Client: The target is the Arm DNA-binding domain-containing protein from Chryseobacterium.

Target sequence: MQTYSLLFYAKRVKNNSKISAIYLRITVGGIRTEISTGQTVKTSQWSIKLGKVSGISPNAKQLNCLLEGIRSRVFECYNTLFNEGKEITCENLRNKYLGIEDRKVSLIGVFKDHNSKMKELIGKEFSKGT

Starting minibinder sequence: MKEYTEEELAQIILNALKKHPGNFDAVYDALEEEFEDNEDADYAVQQAVMEISEAKNQKGLSEEELREKIIELIEEALEQLEQ

Computed backbone of the complex, before any changes:
């Protein structure tokens, strides 16, 4: 049974190292992937050892609560993959977390756009070689 | 690809800090360039410099005390990668 681990880490913002963006690293079987949390933090407030915002201020508590929510969502993604009988991989977890569906299915949905379909059919007939 | 000891990484950080006094953006850029082919080393040195860039880590430390602190930070960051 494959398990996963999570690491939140901060990476300085280019040309403004007083601010860091928070990323989530997912590890499965020694393979790693990253997801942006969309959150920033003062670099001085990030605890590398604890993997979270330091202190007990309302802002620190709110941001840490958001990070815990992300952990819970990844766990939900894991359960969904397990119940679907799918392999637990970094890529499968990342795709499920981001809400990325099978690209082929998404392309089929776009294909139902009648205007795009009409233009595409015309183009294919015109490219027929003679 | 070169493997680095924690002592070697700490010395590279110290050299970058001396080369760019008070300019941590330049330090980050130099280290990012130095380790672009070594993700684990890049992660560890970037995390160590983030901790050092805060005023509390630089106050009153000798170069040897700073070196020992950097080594500890590097070790901690590398251990996080082994989860």
């Amino acid at each position: 049974m494959q398990t996963y681990s999570l690491l939140f880490y901060a990476k300085r913002v280019k040309n403004n190292s007083k601010i860091s963006a928070i990323y989530l690293r997912i590890t499965v079987g020694g393979i790693r992937t990253e997801i942006s949390t969309g959150q920033t933090v003062k670099t001085s407030q990030w605890s590398i050892k604890l993997g979270k915002v330091s202190g007990i201020s309302p802002n620190a508590k709110q941001l840490n609560c958001l990070l815990e929510g992300i952990r819970s969502r990844v766990f939900e993604c894991y359960n969904t993959l397990f119940n679907e009988g799918k392999e637990i991989t970094c890529e499968n977890l990342r795709n499920k977390y981001l809400g990325i569906e099978d690209r082929k299915v998404s392309l089929i949905g776009v294909f139902k756009d009648h205007n795009s379909k009409m233009k595409e059919l015309i183009g294919k007939e015109f490219s027929k070689g003679t | 690809m070169k493997e680095y000891t924690e002592e070697e990484l700490a010395q590279i950080i110290l050299n970058a800090l001396k080369k760019h006094p008070g300019n941590f953006d330049a330090v980050y850029d130099a280290l990012e360039e130095e380790f672009e082919d070594n993700e684990d080393a890049d992660y560890a040195v970037q995390q160590a410099v983030m901790e050092i860039s805060e005023a509390k880590n630089q106050k009153g430390l000798s170069e040897e005390e700073l070196r020992e602190k950097i080594i500890e930070l590097i070790e901690e960051a590398l251990e996080q990668l082994e989860q």

Consultant: All structures here are predicted, and the binding outcomes are computed from them rather than measured.

Client: Y43, in the binder's third helix, rests against target Y9. Assume Y43E is introduced. Is binding predicted to drop?

Consultant: Yes, it is predicted to drop, so the starting design remains the parent sequence. The variant has no reliable bound arrangement. Glutamate probably cannot replace the broad aromatic surface that one tyrosine offers another.

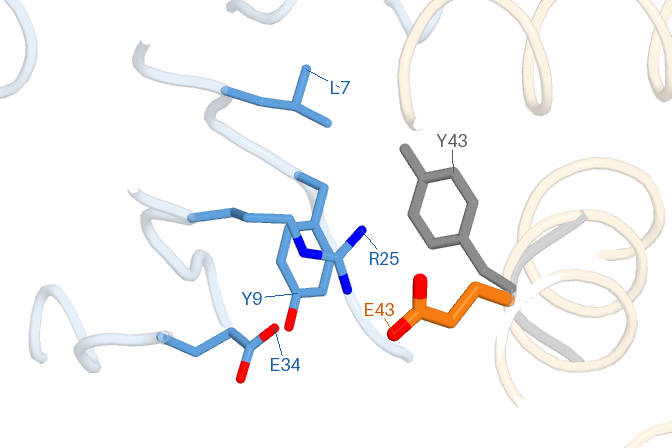
Y43E is overlaid on the parent's pose, with the old side chain in gray, the new one in orange, and target L7, Y9, R25 and E34 in blue. Throughout, dashed lines are the polar contacts of just the one model drawn; the text goes by what most predictions agree on, which may be fewer bonds.

Client: Binder L81, in the fourth helix, only grazes target R25 and R32. Is predicted binding diminished in the L81D variant?

Consultant: Yes, diminished, and the binder cannot be placed with confidence. An acid near two arginines looks attractive, but aspartate may be too short to pair with them, and it gives up leucine's nonpolar surface.

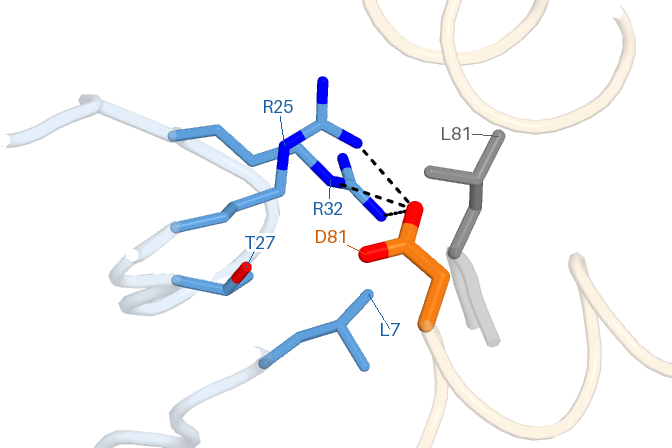
L81D is shown with target L7, R25, T27 and R32.

Client: E32, in the binder's second helix, forms a salt bridge with target R12. Does E32F raise, lower or preserve binding?

Consultant: It lowers predicted binding, and no dependable pose emerges. An aromatic ring can stack on arginine, but here that is apparently a poor substitute for an opposite charge.

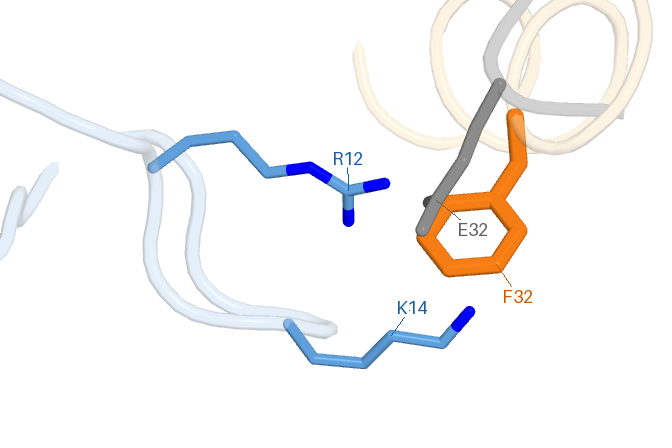
E32F is overlaid on the parent's pose beside target R12 and K14.

Client: Back at binder L81 and its faint contact with target R25 and R32, is the L81F version a better binder than the parent sequence?

Consultant: No, it is predicted to be a poorer one, with its placement unresolved. Phenylalanine keeps the position hydrophobic, so the trouble may be the size or shape of its rigid ring.

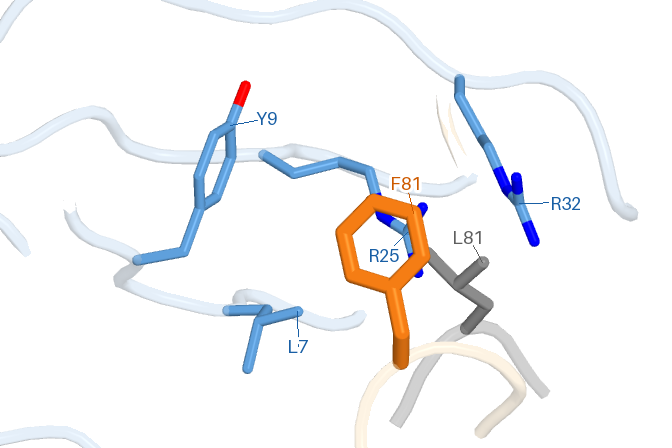
L81F appears with target L7, Y9, R25 and R32.

Client: Binder Q47, in the third helix, hydrogen-bonds to the backbone of target A10. Say what Q47L does to the interaction.

Consultant: It loosens the modelled interaction, leaving no clear binding mode. Leucine's side chain cannot form hydrogen bonds, so it probably leaves that target backbone group without a partner.

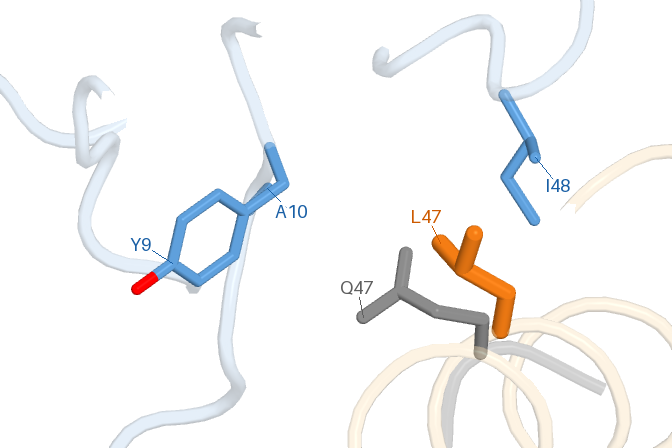
Q47L is drawn beside target Y9, A10 and I48.

Client: Binder Q80, in the fourth helix, lies against target L7 and hydrogen-bonds to the backbone of target I48. How would binding shift with Q80E?

Consultant: It is expected to weaken, and the pose becomes uncertain. Glutamate has nearly glutamine's shape, but it is charged and cannot donate a hydrogen bond, which may be what the target backbone needs.

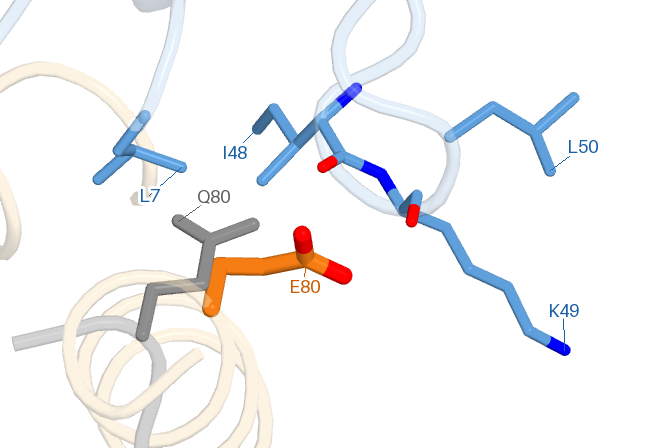
Q80E is shown with target L7, I48, K49 and L50.

Client: Assume L81V is introduced, where the binder's leucine brushes target R25 and R32. Is binding predicted to drop?

Consultant: Yes, it is predicted to drop, with no trustworthy pose. Valine is shorter and less favorable in a helix. With aspartate and phenylalanine also losing, leucine's particular shape seems to matter more than its light contacts suggest.

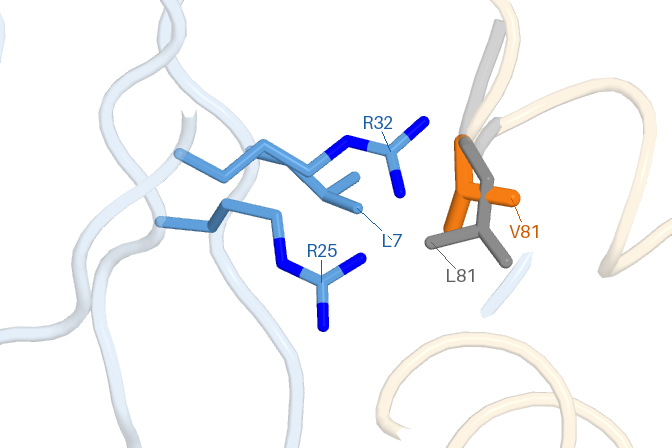
L81V appears beside target L7, R25 and R32.

Client: Binder Q46, in the third helix, makes only glancing contact with target R12. Is binding diminished in the Q46L variant?

Consultant: Yes, predicted binding is diminished, and the complex is poorly defined. So slight an original contact does not explain the loss.

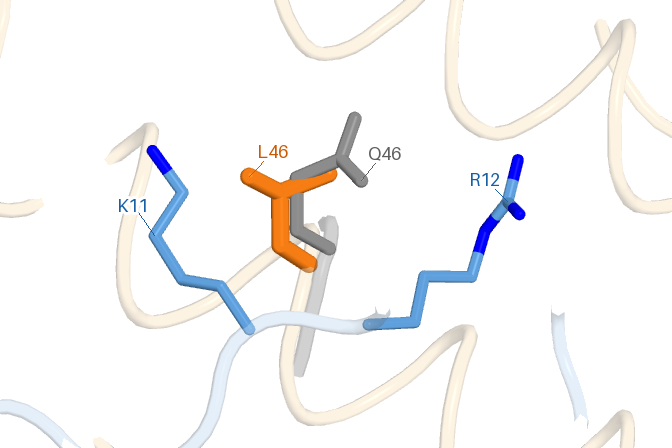
Q46L is drawn with target K11 and R12.

Client: Binder D40, in the third helix, makes a salt bridge with target R32. Indicate whether D40E raises, lowers or preserves binding.

Consultant: It lowers computed binding, and the binder finds no convincing position. The charge is unchanged, so the extra methylene may put the carboxylate in the wrong place for the arginine.

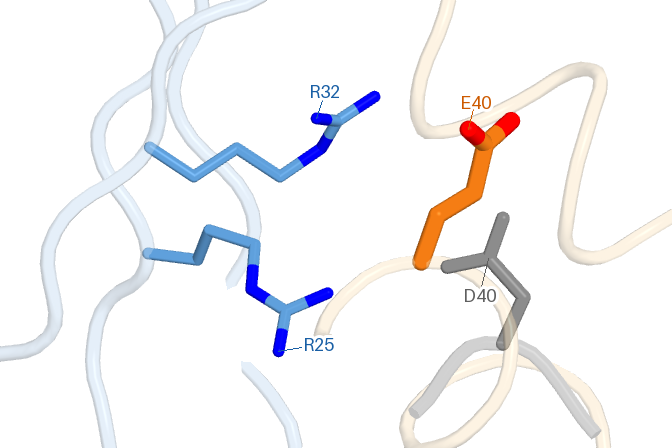
D40E is shown beside target R25 and R32.

Client: Given that binder Q80 touches target L7 and bonds to the backbone of target I48, is the Q80A version a better binder than the parent sequence?

Consultant: No, it is predicted to be poorer, with no reliable pose. Alanine presumably gives up both contacts. Taken with Q80E, this suggests the position needs a neutral amide as well as reach.

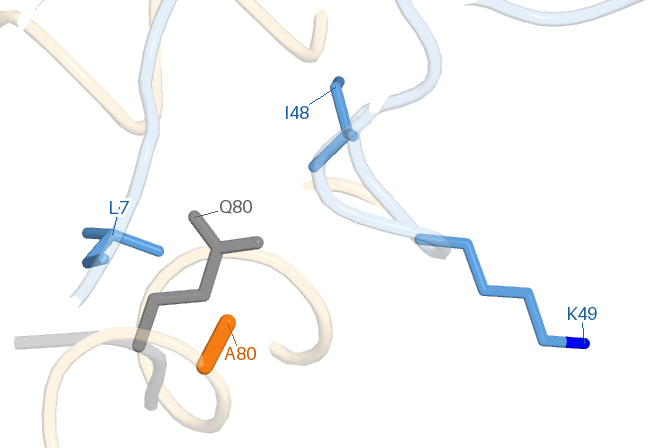
Q80A appears with target L7, I48 and K49.

Client: Binder E54, in the third helix, sits against target S44. Say what E54Q does to the interaction.

Consultant: It greatly tightens the predicted interaction, so E54Q joins the parent sequence. Q54 hydrogen-bonds to the backbones of target T43 and W46. Packing also appears elsewhere: binder Y43 with target R25, binder M50 with target I48, and binder L81 with target R32. The amide can donate hydrogen bonds to backbone carbonyls, which a carboxylate cannot, and this probably helps seat the whole binder.

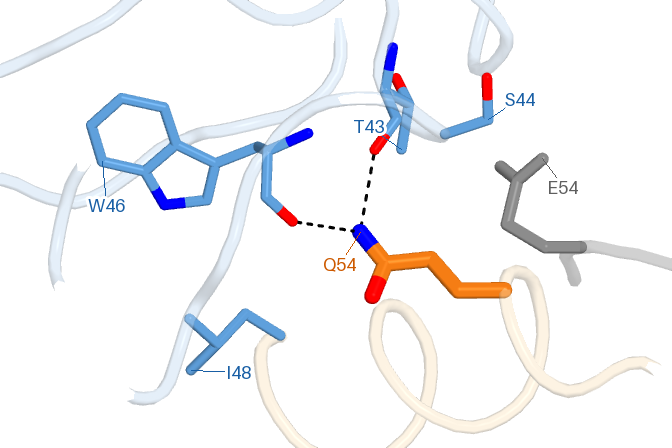
E54Q is drawn with target T43, S44, W46 and I48.

Client: Binder V49, also in the third helix, has no consistent contact with the target. How would binding shift if the new parent sequence took on V49E?

Consultant: It is expected to weaken sharply, so valine stays. No clear pose emerges, and target contacts do not explain why. A charge here might disturb packing among the binder's own helices.

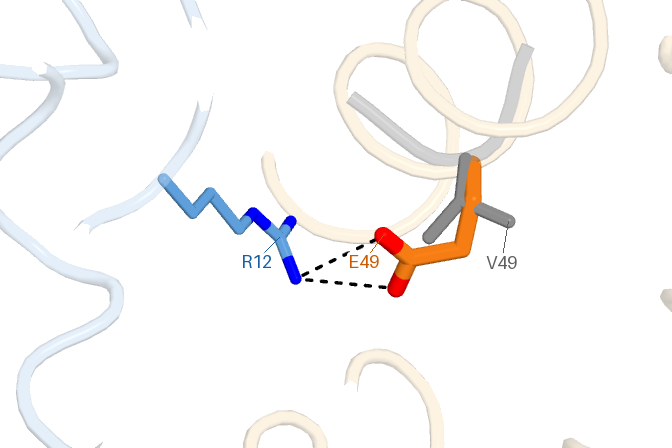
V49E is shown with target R12.

Client: Binder D37 lies in the loop between the second and third helices, without a lasting target contact. Assume D37G is introduced. Is binding predicted to drop?

Consultant: No, it is predicted to rise, and the parent sequence now carries D37G/E54Q. G37 has no lasting target contact either, but binder D25, in the second helix, gains a salt bridge with target R12. The effect looks indirect: glycine permits backbone angles that other residues resist, which may let the helices settle better against the target.

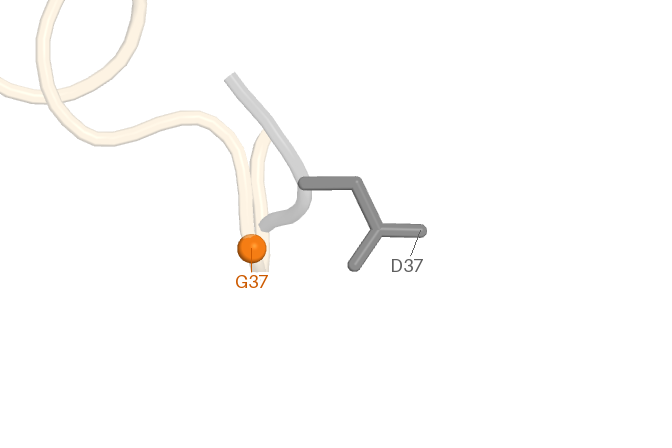
D37G is shown with no target residue close enough to be drawn.

Client: Binder Q54 bonds to the backbones of target T43 and W46. Is binding diminished in the Q54E variant, which restores glutamate while keeping G37?

Consultant: Yes, predicted binding is greatly diminished. E54 rests against target T43 and S44 without those hydrogen bonds. Binder D25 also loses its salt bridge with target R12 and its bond to the backbone of target N16. The reversal supports the idea that the amide helps position distant parts of the interface.

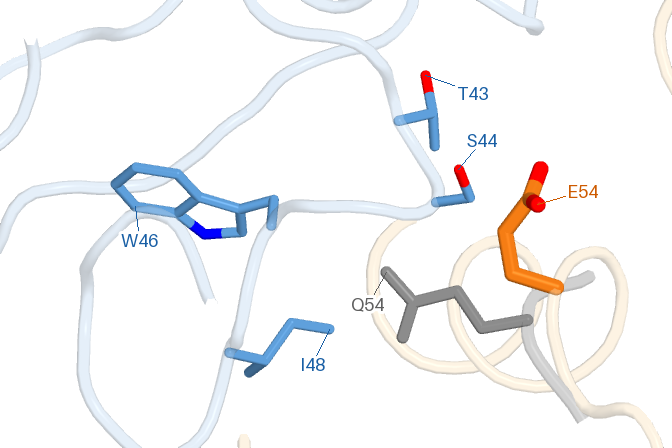
Q54E appears with target T43, S44, W46 and I48.

Client: In the current parent sequence, binder L81 packs against target R32 and hydrogen-bonds to it through its own backbone. Is the L81V version a better binder in this setting?

Consultant: No, it is predicted to be far poorer. V81 only skims target R25 and R32, and the salt bridge from binder D25 to target R12 disappears. Valine has the same backbone groups, so leucine's reach or helical preference probably holds this end of the helix in place.

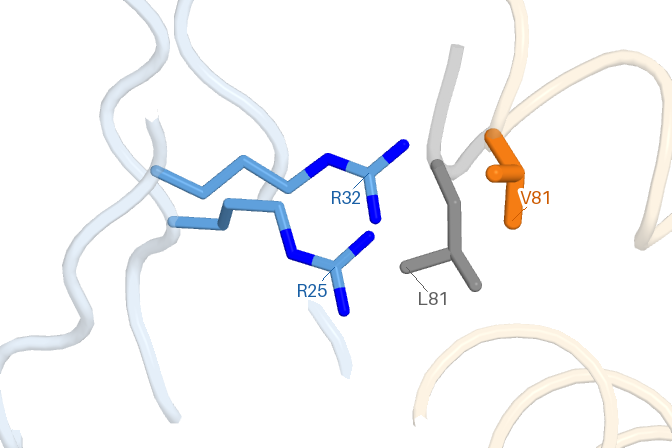
L81V is drawn beside target R25 and R32.

Client: Say what Q54F does to the interaction, replacing the binder glutamine that bonds to the backbones of target T43 and W46.

Consultant: It loosens the modelled interaction severely, and the binder's placement becomes doubtful. Phenylalanine is uncharged but bulky, and lacks the amide. Removing the original negative charge therefore seems insufficient without a side chain that fits and forms hydrogen bonds.

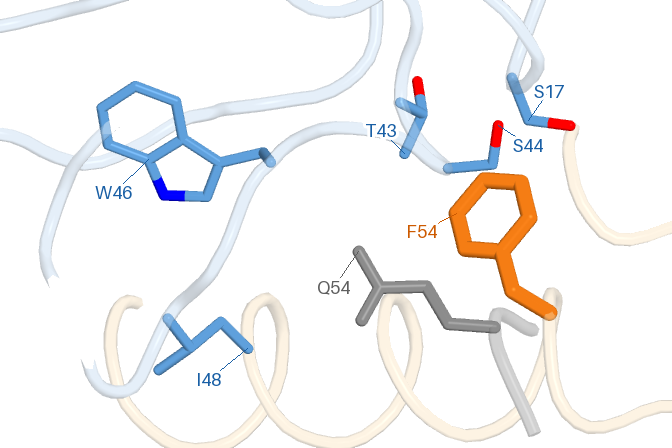
Q54F is shown with target S17, T43, S44, W46 and I48.

Client: Binder Y43 now lies against both Y9 and R25 of the target. How would binding shift if this parent sequence took on Y43E?

Consultant: It is expected to weaken greatly, with no dependable pose. Glutamate could in principle pair with target R25, yet this mutation loses in both backgrounds, which points to the ring's packing as the more valuable feature.

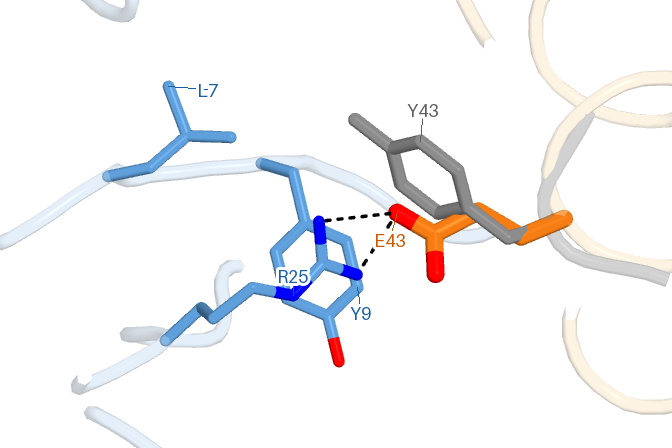
Y43E appears beside target L7, Y9 and R25.

Client: Binder D29, in the second helix, forms salt bridges with target R12 and K14. Assume D29Y is introduced. Is binding predicted to drop?

Consultant: Yes, it is predicted to drop steeply. Y29 makes only marginal contact with target R12, and binder D25 loses its own bridge to that arginine. The neighboring acids probably work together to hold this basic patch, a role a large neutral ring cannot fill.

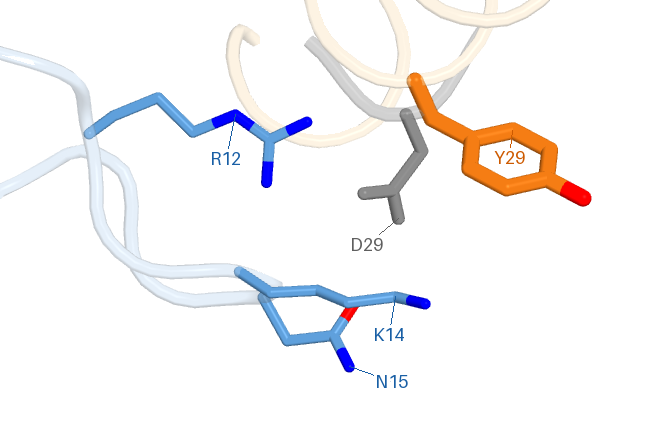
D29Y is drawn with target R12, K14 and N15.

Client: Which design comes out best overall?

Consultant: The D37G/E54Q variant. It is predicted to bind far better than the starting design, although confidence in its modelled interface is only moderate.

Its sequence is: MKEYTEEELAQIILNALKKHPGNFDAVYDALEEEFEGNEDADYAVQQAVMEISQAKNQKGLSEEELREKIIELIEEALEQLEQ

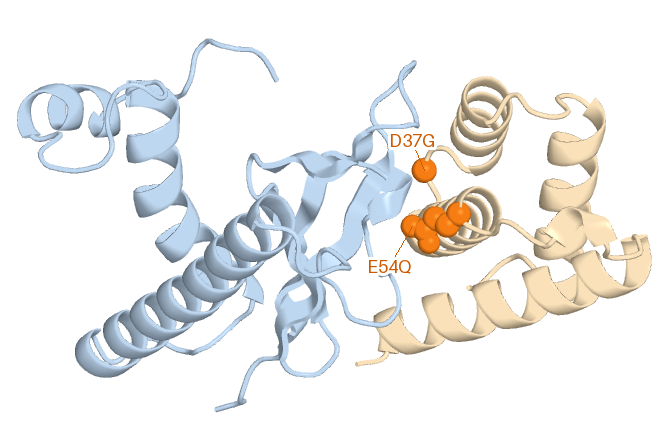
The whole final complex is shown with the target in pale blue, the binder in pale orange, and the D37G/E54Q positions as orange spheres.

Client: What does this target want from a binder?

Consultant: The predictions favor acids facing its basic residues. Binder D25, D29 and E32 converge on target R12, with D29 also reaching target K14. Binder D40 pairs with target R32, where aspartate is preferred to glutamate.

They also favor neutral amides facing its backbone: binder Q47 at target A10, binder Q80 at target I48, and binder Q54, the source of the largest predicted gain, at target T43 and W46.

For packing, they favor binder Y43 against target Y9 and R25, and binder L81 against target R32. Binder Y28 and M50 add further packing, though no variant tests them. Away from the interface, glycine is preferred to aspartate at binder position 37.

The changes to avoid in the binder are trading its interface glutamines for acids or nonpolar residues, replacing salt-bridging acids with aromatic rings, and putting an acid at 43 or 81 just because a target arginine is near. Even hydrophobic replacements for L81 fare worse, and the predictions favor keeping binder Q46 and V49 despite how little they touch the target.